Designing a minibinder against a Burkholderiales exoribonuclease domain

The starting design is a helical minibinder of 86 residues, modelled against a 3'-5' exoribonuclease Rv2179c-like domain-containing protein from Burkholderiales.

Starting design: MQEIIEFILEKIEEGDEESYRDVVSVLYIVFINYKELGDYETFFRVVGFVAENVDKDSEDEVAFWKRVLKSPKFQGMIYEYEEAQQ

Target: MKHIMIDLETLGTRADSVILSLGAVKFDLTSGKIDDKGFYASISIDSNLDLGRRIQEDTLLWWLKQDIAAQSVFHEDKTTLAQALEDFSDWVGSDDYEVWSNGADFDIPMLAHAYAQIQMEAPWKFWASNCFRTYKKLPGAKAIAGTVPFSGVKHNALADAFHQAQVAQAIHAGVFGKIAADKNPFKPVKPKANQ

This is the structural model for those sequences.
């Protein structure tokens, strides 16, 4: 497997925000295989605060409005942020992976910021990231995404990562399967529609 | 592929920060697909085709495209290509 889908649950939307949990799944984009074990860590808020990570009020208040199932992250057994990152690096292993998040300007930079705070190298090449949000914008991708049912608890990092990996595989098959069959990608560009 | 190229050209014309991030991301996604086929050369021909269709009389589009080519992500794609040639 050459791809990892990453999802964070957080108390903010900044690179230095508190990370509540880290979910990830390994998957093969082209064959449709997905490793159903995955990685999950629920992370101590205090261990984030000890590193100067911040809580945003509007995000905290948003969590207070969620149903009990989504709030389970606050009641789970916790590890420290440093231990979660070490465990994630061990789970990734020594192979090179393409990493994904929804979007590339949120989960991946936040996780990279956390790695920098503990003076560890993140277990992916800095350019080897993919934006799942942009992937869904590709022509035809939104309709394909709508065909993939969600299972599990919404706002659970592992369940979200698993669903996003399934959607990425479906979009690849429907959008990029056609590209692999197109032996002449240099067709004339269609004229743009004028106002 | 044609639809994806048209998507990229539309974003270059729009020219905002979200469009910049979208273009860099889509180019990387296209790069991965050709990399998995072992066909880096066709990827760079796609990049060349986009470059040919940028409006050379638009300072904004030219600047946008130059910024994409200088992006850390695009430089990483070049690095991977050069490593694969060894």
């Amino acid at each position: 497997m050459k791809h990892i889908m990453i999802d964070l649950e957080t108390l903010g939307t900044r690179a230095d925000s508190v990370i509540l949990s880290l979910g990830a799944v390994k998957f093969d984009l082209t064959s449709g295989k997905i490793d159903d074990k995955g990685f999950y860590a629920s992370i101590s808020i205090d261990s984030n605060l000890d590193l100067g990570r911040r809580i945003q009020e509007d995000t905290l208040l948003w969590w207070l409005k969620q149903d009990i199932a989504a709030q389970s992250v606050f009641h789970e057994d916790k590890t420290t942020l440093a231990q979660a990152l070490e465990d994630f690096s061990d789970w990734v292993g020594s192979d090179d992976y393409e990493v994904w998040s929804n979007g590339a300007d949120f989960d991946i930079p936040m996780l990279a910021h956390a790695y920098a705070q503990i003076q560890m190298e993140a277990p992916w090449k800095f350019w080897a990231s993919n934006c799942f949000r942009t992937y869904k914008k590709l022509p035809g991708a939104k309709a394909i995404a709508g065909t993939v049912p969600f299972s599990g608890v919404k706002h659970n990092a592992l369940a979200d990562a698993f669903h996003q990996a399934q959607v990425a595989q479906a979009i690849h098959a429907g959008v990029f399967g056609k590209i692999a069959a197109d032996k002449n990608p240099f067709k004339p560009v269609k004229p743009k529609a004028n106002q | 592929m044609q639809e994806i190229i048209e998507f990229i050209l539309e974003k270059i014309e729009e020219g905002d920060e979200e469009s910049y991030r979208d273009v860099v991301s889509v180019l990387y996604i296209v790069f991965i697909n050709y990399k998995e086929l072992g066909d880096y050369e066709t990827f760079f021909r796609v990049v060349g085709f986009v470059a040919e269709n940028v409006d050379k009389d638009s300072e904004d589009e030219v600047a946008f495209w130059k910024r994409v080519l200088k992006s850390p992500k695009f430089q990483g794609m070049i690095y991977e290509y050069e490593e694969a040639q060894q």

The binder's second helix lies across the target, from Lys137 and Thr134 to Glu98 and His172. Its first helix meets the target's Pro139 and Phe176, its third surrounds Phe186, and its fifth reaches Trp127. All structures and effects on binding here are computed by a structure prediction model, not measured.

Each mutant is built on and compared with the reference, the best design so far. Edited residues belong to the binder, and the partners they touch belong to the target.

What happens on changing Lys35 to Gln? The lysine, on the second helix, forms a salt bridge with Glu98. Predicted affinity decreases. Glutamine finds no steady partner, and the binder's Tyr28 loses some packing, so the positive charge probably helps hold this region in place.

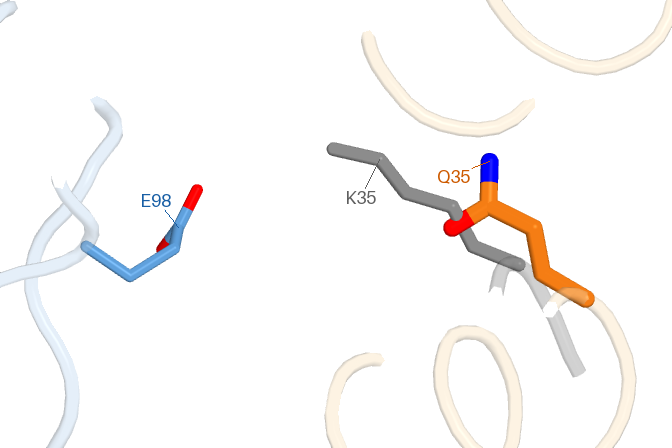
Lys35 to Gln beside the target's Glu98, with the old side chain gray, the new one orange and target residues blue. Here and below, any dashes link polar atoms that lie close in one sampled model; the text goes by what most predictions agree on, which may be fewer bonds.

How do Glu13 to Lys and Asp22 to Glu fare together? Glu13, on the first helix, has no steady target contact, while Asp22, on the second, hydrogen-bonds to Thr134 and forms a salt bridge with Lys137. The mutant ranks about level with the reference. Lys13 also stays off the target, and Glu22 keeps only the salt bridge. Extra packing farther along the second helix may offset the loss.

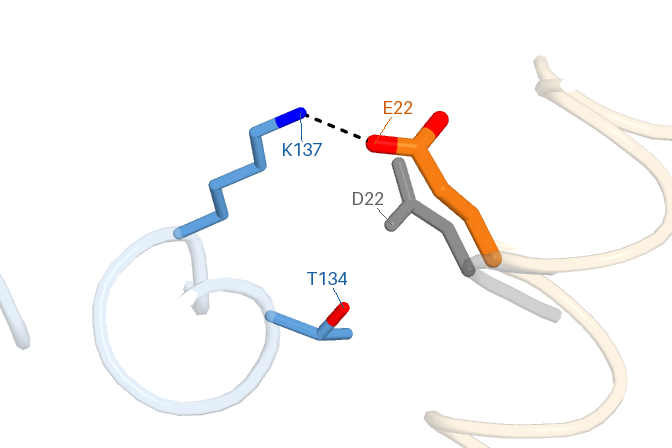
Asp22 to Glu, with the target's Thr134 and Lys137.

What about Lys35 to Glu, which reverses the charge paired with Glu98? By the model, this mutant is less likely to bind. Glu35 makes no steady contact. Since neutral and acidic replacements both fall short, the missing salt bridge is a simpler explanation than repulsion alone.

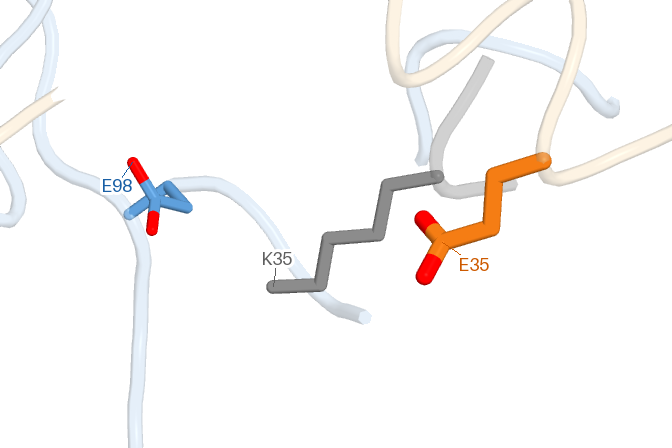
Lys35 to Glu, with the target's Glu98.

What does Tyr28 to Arg do? This second-helix tyrosine hydrogen-bonds to Glu98 and packs along the stretch from Trp127 to Asn130. Predicted affinity increases, and the mutant becomes the reference. Arginine forms a salt bridge with Glu98, hydrogen-bonds to the Trp127 backbone and still packs against that residue. Matching the acid with a positive charge seems to be worth more than the ring's broader packing.

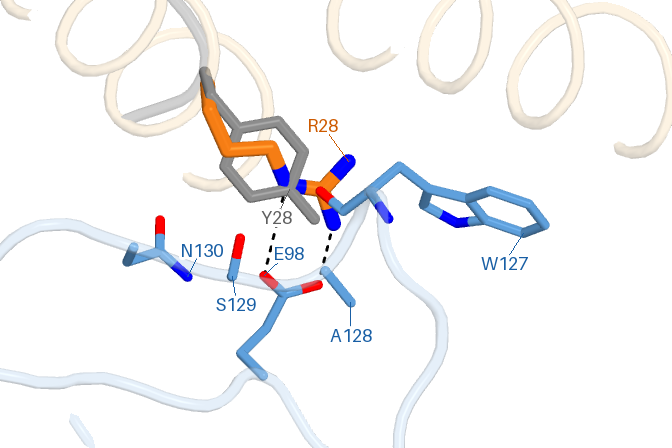
Tyr28 to Arg, with the target's Glu98 and Trp127 through Asn130.

How does the model treat Val26 to His? The valine, also on the second helix, rests against Leu138. The mutant ranks lower. Histidine touches Thr134 instead, and the first helix loses packing against Phe176 and Lys137. A larger, more polar side chain probably fits this hydrophobic spot poorly and disturbs the neighboring helix.

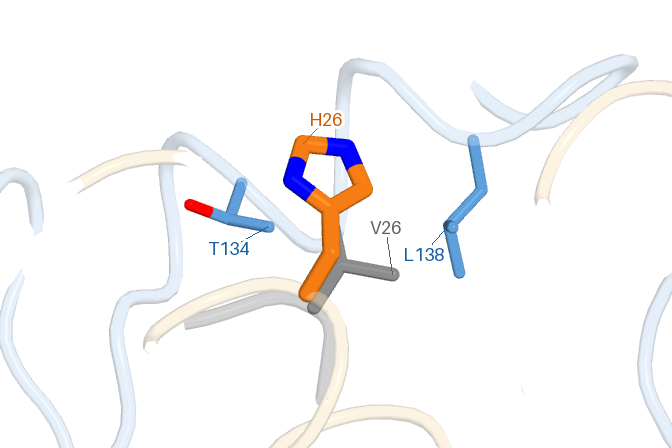
Val26 to His, with the target's Thr134 and Leu138.

What follows from Arg45 to His? The arginine, on the third helix, packs against Phe186. Predicted affinity probably decreases, though the call is uncertain. Histidine touches the same ring, so the contacts do not explain a difference.

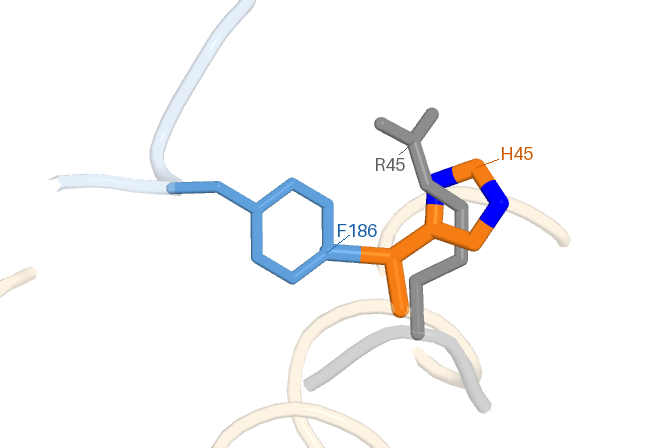
Arg45 to His, with the target's Phe186.

And Arg28 to Met? The arginine pairs with Glu98 and meets Trp127 through both packing and a backbone hydrogen bond. The model finds this mutant far less likely to bind. Methionine keeps only the packing, and the binder's Asp22 loses its hold on Thr134. Tyrosine and arginine can both donate a hydrogen bond to Glu98, whereas methionine cannot, which suggests that this site needs a polar partner, preferably a charged one.

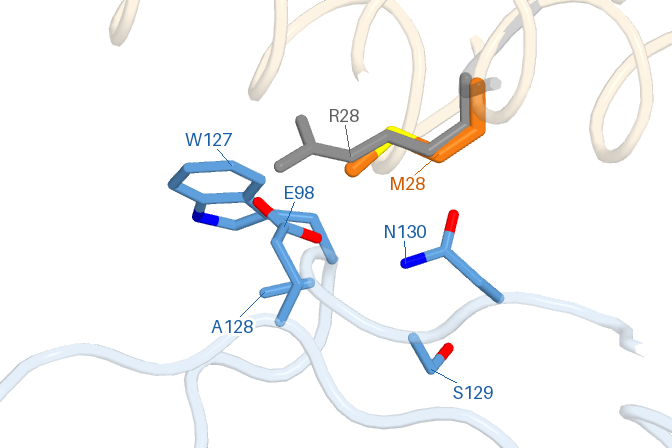
Arg28 to Met, with the target's Glu98 and Trp127 through Asn130.

What comes of Asn33 to Tyr? Late in the second helix, the asparagine hydrogen-bonds to His172 and touches Phe176. The mutant ranks higher and takes over as the reference. Tyrosine gives up that hydrogen bond but packs against His172, Phe176 and Ile179. A ring probably covers this largely hydrophobic face of a target helix better than a small amide does.

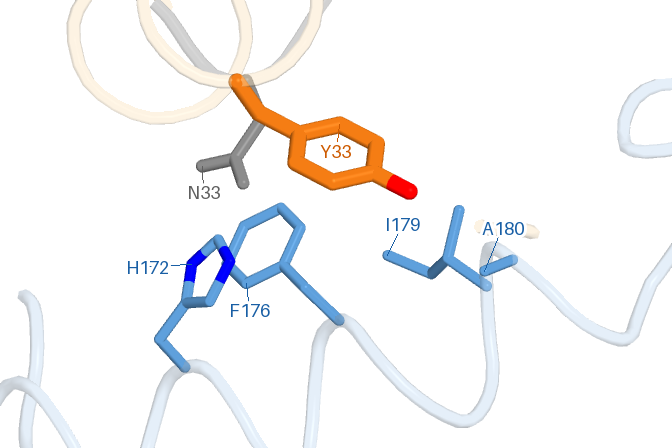
Asn33 to Tyr, with the target's His172, Phe176, Ile179 and Ala180.

What happens with Tyr33 to Phe, which removes the hydroxyl from the ring lying against His172, Phe176 and Ile179? Predicted affinity is essentially unchanged, so tyrosine stays. Phenylalanine keeps those partners and also touches Ala180. The benefit at this position therefore seems to come from the ring.

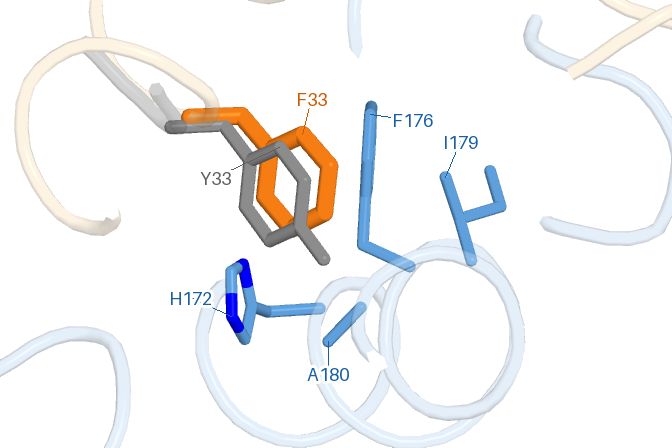
Tyr33 to Phe, with the target's His172, Phe176, Ile179 and Ala180.

How does Thr42 to Phe fare? This third-helix threonine only grazes Phe186 in the reference. The mutant ranks about the same and is not kept. The new ring packs against Pro185 and Phe186, but more contact with this loop brings no evident gain, perhaps because other binder residues already cover it.

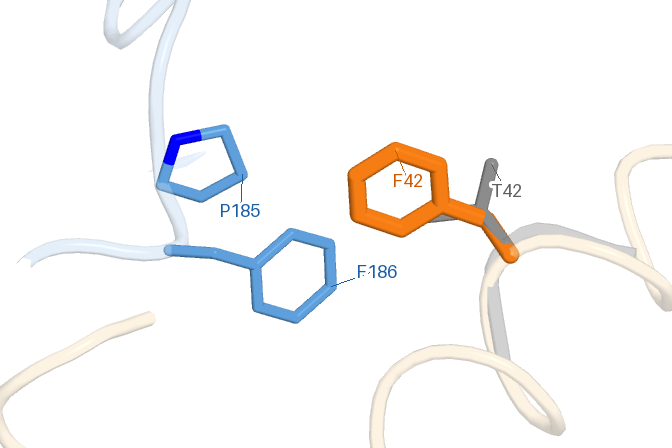
Thr42 to Phe, with the target's Pro185 and Phe186.

What does Asp22 to Glu do on its own? The aspartate still contacts Thr134 and pairs with Lys137. By the model, the mutant is about as likely to bind as the reference. Glutamate again keeps the salt bridge and leaves Thr134, suggesting that either acid serves and that this hydrogen bond is dispensable.

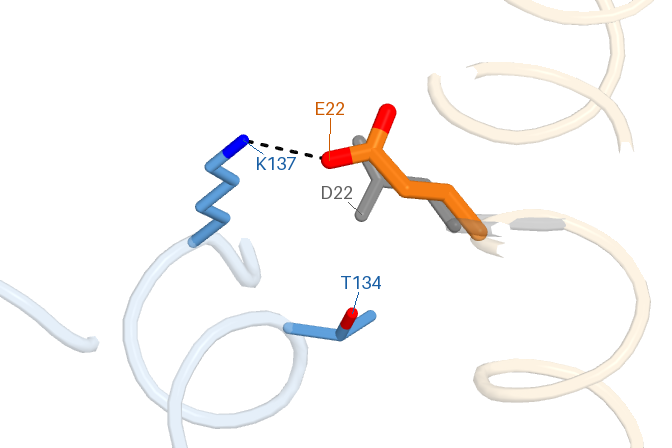
Asp22 to Glu as a single edit, with the target's Thr134 and Lys137.

What results from combining Ile4 to Ser with Glu18 to Trp? Ile4, on the first helix, packs against Phe176, and Glu18, on the second, forms a salt bridge with Lys137. Predicted affinity decreases sharply. The binder shifts position: Ser4 has no steady partner, Trp18 lies against Thr134 and Lys137, and the first helix loses its packing on Pro139 and Lys137. Losing the hydrophobic anchor, the charge pair or both could be responsible.

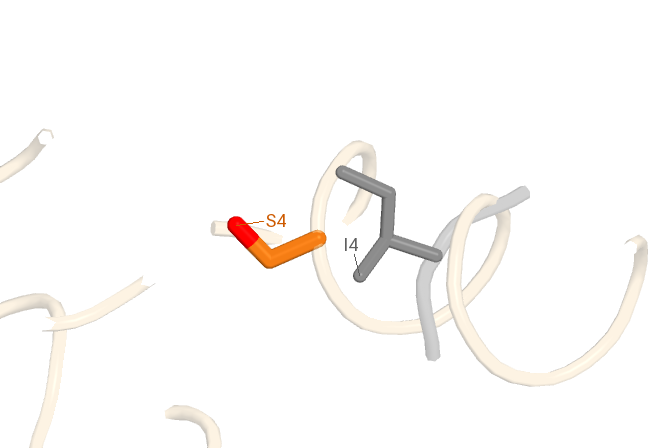
Ile4 to Ser, with the old binder laid onto the new pose and no target residue near enough to draw.

What about Glu36 to Asp together with Glu80 to Ala? Glu36, on the second helix, hydrogen-bonds to His3, and Glu80, on the fifth, to Trp127. Each also sits near a target acid, Asp28 and Glu98 respectively. The mutant ranks lower. Asp36 only brushes Lys2 and His3, and Ala80 makes no steady contact. The lost hydrogen bonds may outweigh any relief from repulsion, though neither edit can be blamed alone.

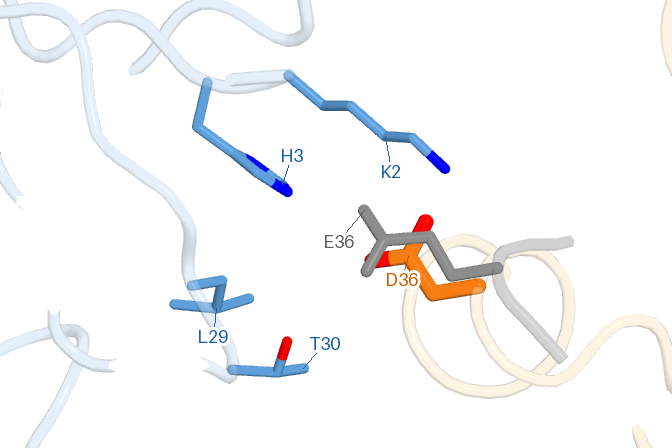
Glu36 to Asp, with the target's Lys2, His3, Leu29 and Thr30.

How do Ile29 to Phe and Lys35 to Arg work as a pair? Ile29, midway along the second helix, packs against Tyr135 and Phe176, while Lys35 by now makes only faint contact with Glu98. Predicted affinity increases, and both edits enter the reference. Phe29 packs against Trp100, Asn130, Thr134 and Tyr135, and Arg35 restores the salt bridge to Glu98, although the binder's Glu36 loses its bond to His3. Fuller packing and the renewed charge pair are both plausible causes, and this mutant cannot separate them.

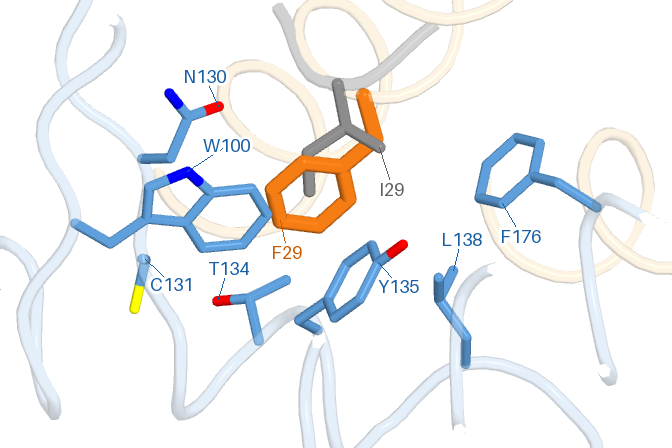
Ile29 to Phe, with the target's Trp100, Asn130, Cys131, Thr134, Tyr135, Leu138 and Phe176.

What does Ser25 to Asp do? The serine, on the second helix, rests against Thr134. The ranking hardly moves, so serine stays. Asp25 gains a hydrogen bond to Thr134 while the binder's Asp22 loses its own, which looks like an even exchange.

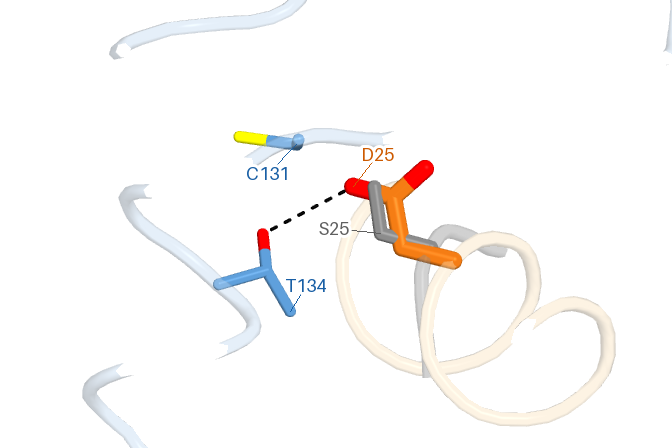
Ser25 to Asp, with the target's Cys131 and Thr134.

The best design overall carries Tyr28 to Arg, Ile29 to Phe, Asn33 to Tyr and Lys35 to Arg, all on the second helix. It ranks far higher than the starting design, and its interface is predicted with confidence.

Final design: MQEIIEFILEKIEEGDEESYRDVVSVLRFVFIYYRELGDYETFFRVVGFVAENVDKDSEDEVAFWKRVLKSPKFQGMIYEYEEAQQ

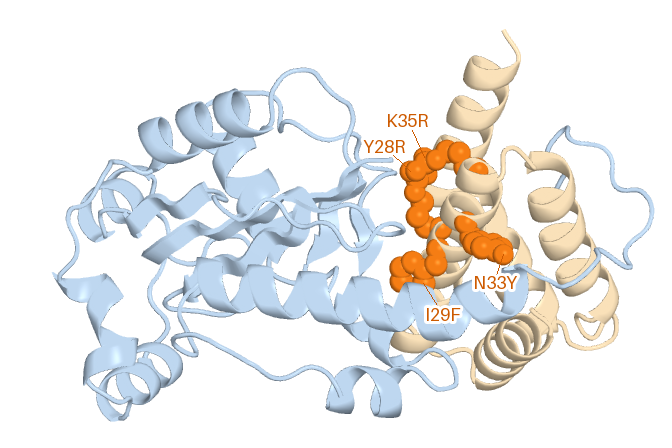
The final complex, with the target pale blue, the binder pale orange and side chains that differ from the start as orange spheres.

The predictions favor a binder that offers positive charge to the target's Glu98, through arginine at binder position 28 and a basic residue at 35. They favor an aromatic ring at 33 against the target's Phe176 and Ile179. Phenylalanine at 29 fits beside the target's Trp100 and Tyr135, though its gain is seen only together with Arg35. Position 26 does better with a compact hydrophobic side chain facing Leu138, and either acid at 22 can pair with Lys137.

The model disfavors a nonpolar residue at 28, a neutral or acidic one at 35, and histidine at 26 and probably at 45. The binder's Ile4 and Glu18, and its Glu36 and Glu80, are best kept, on evidence from paired edits only. Extra bulk at 42 or an acid at 25 adds contacts without a predicted gain.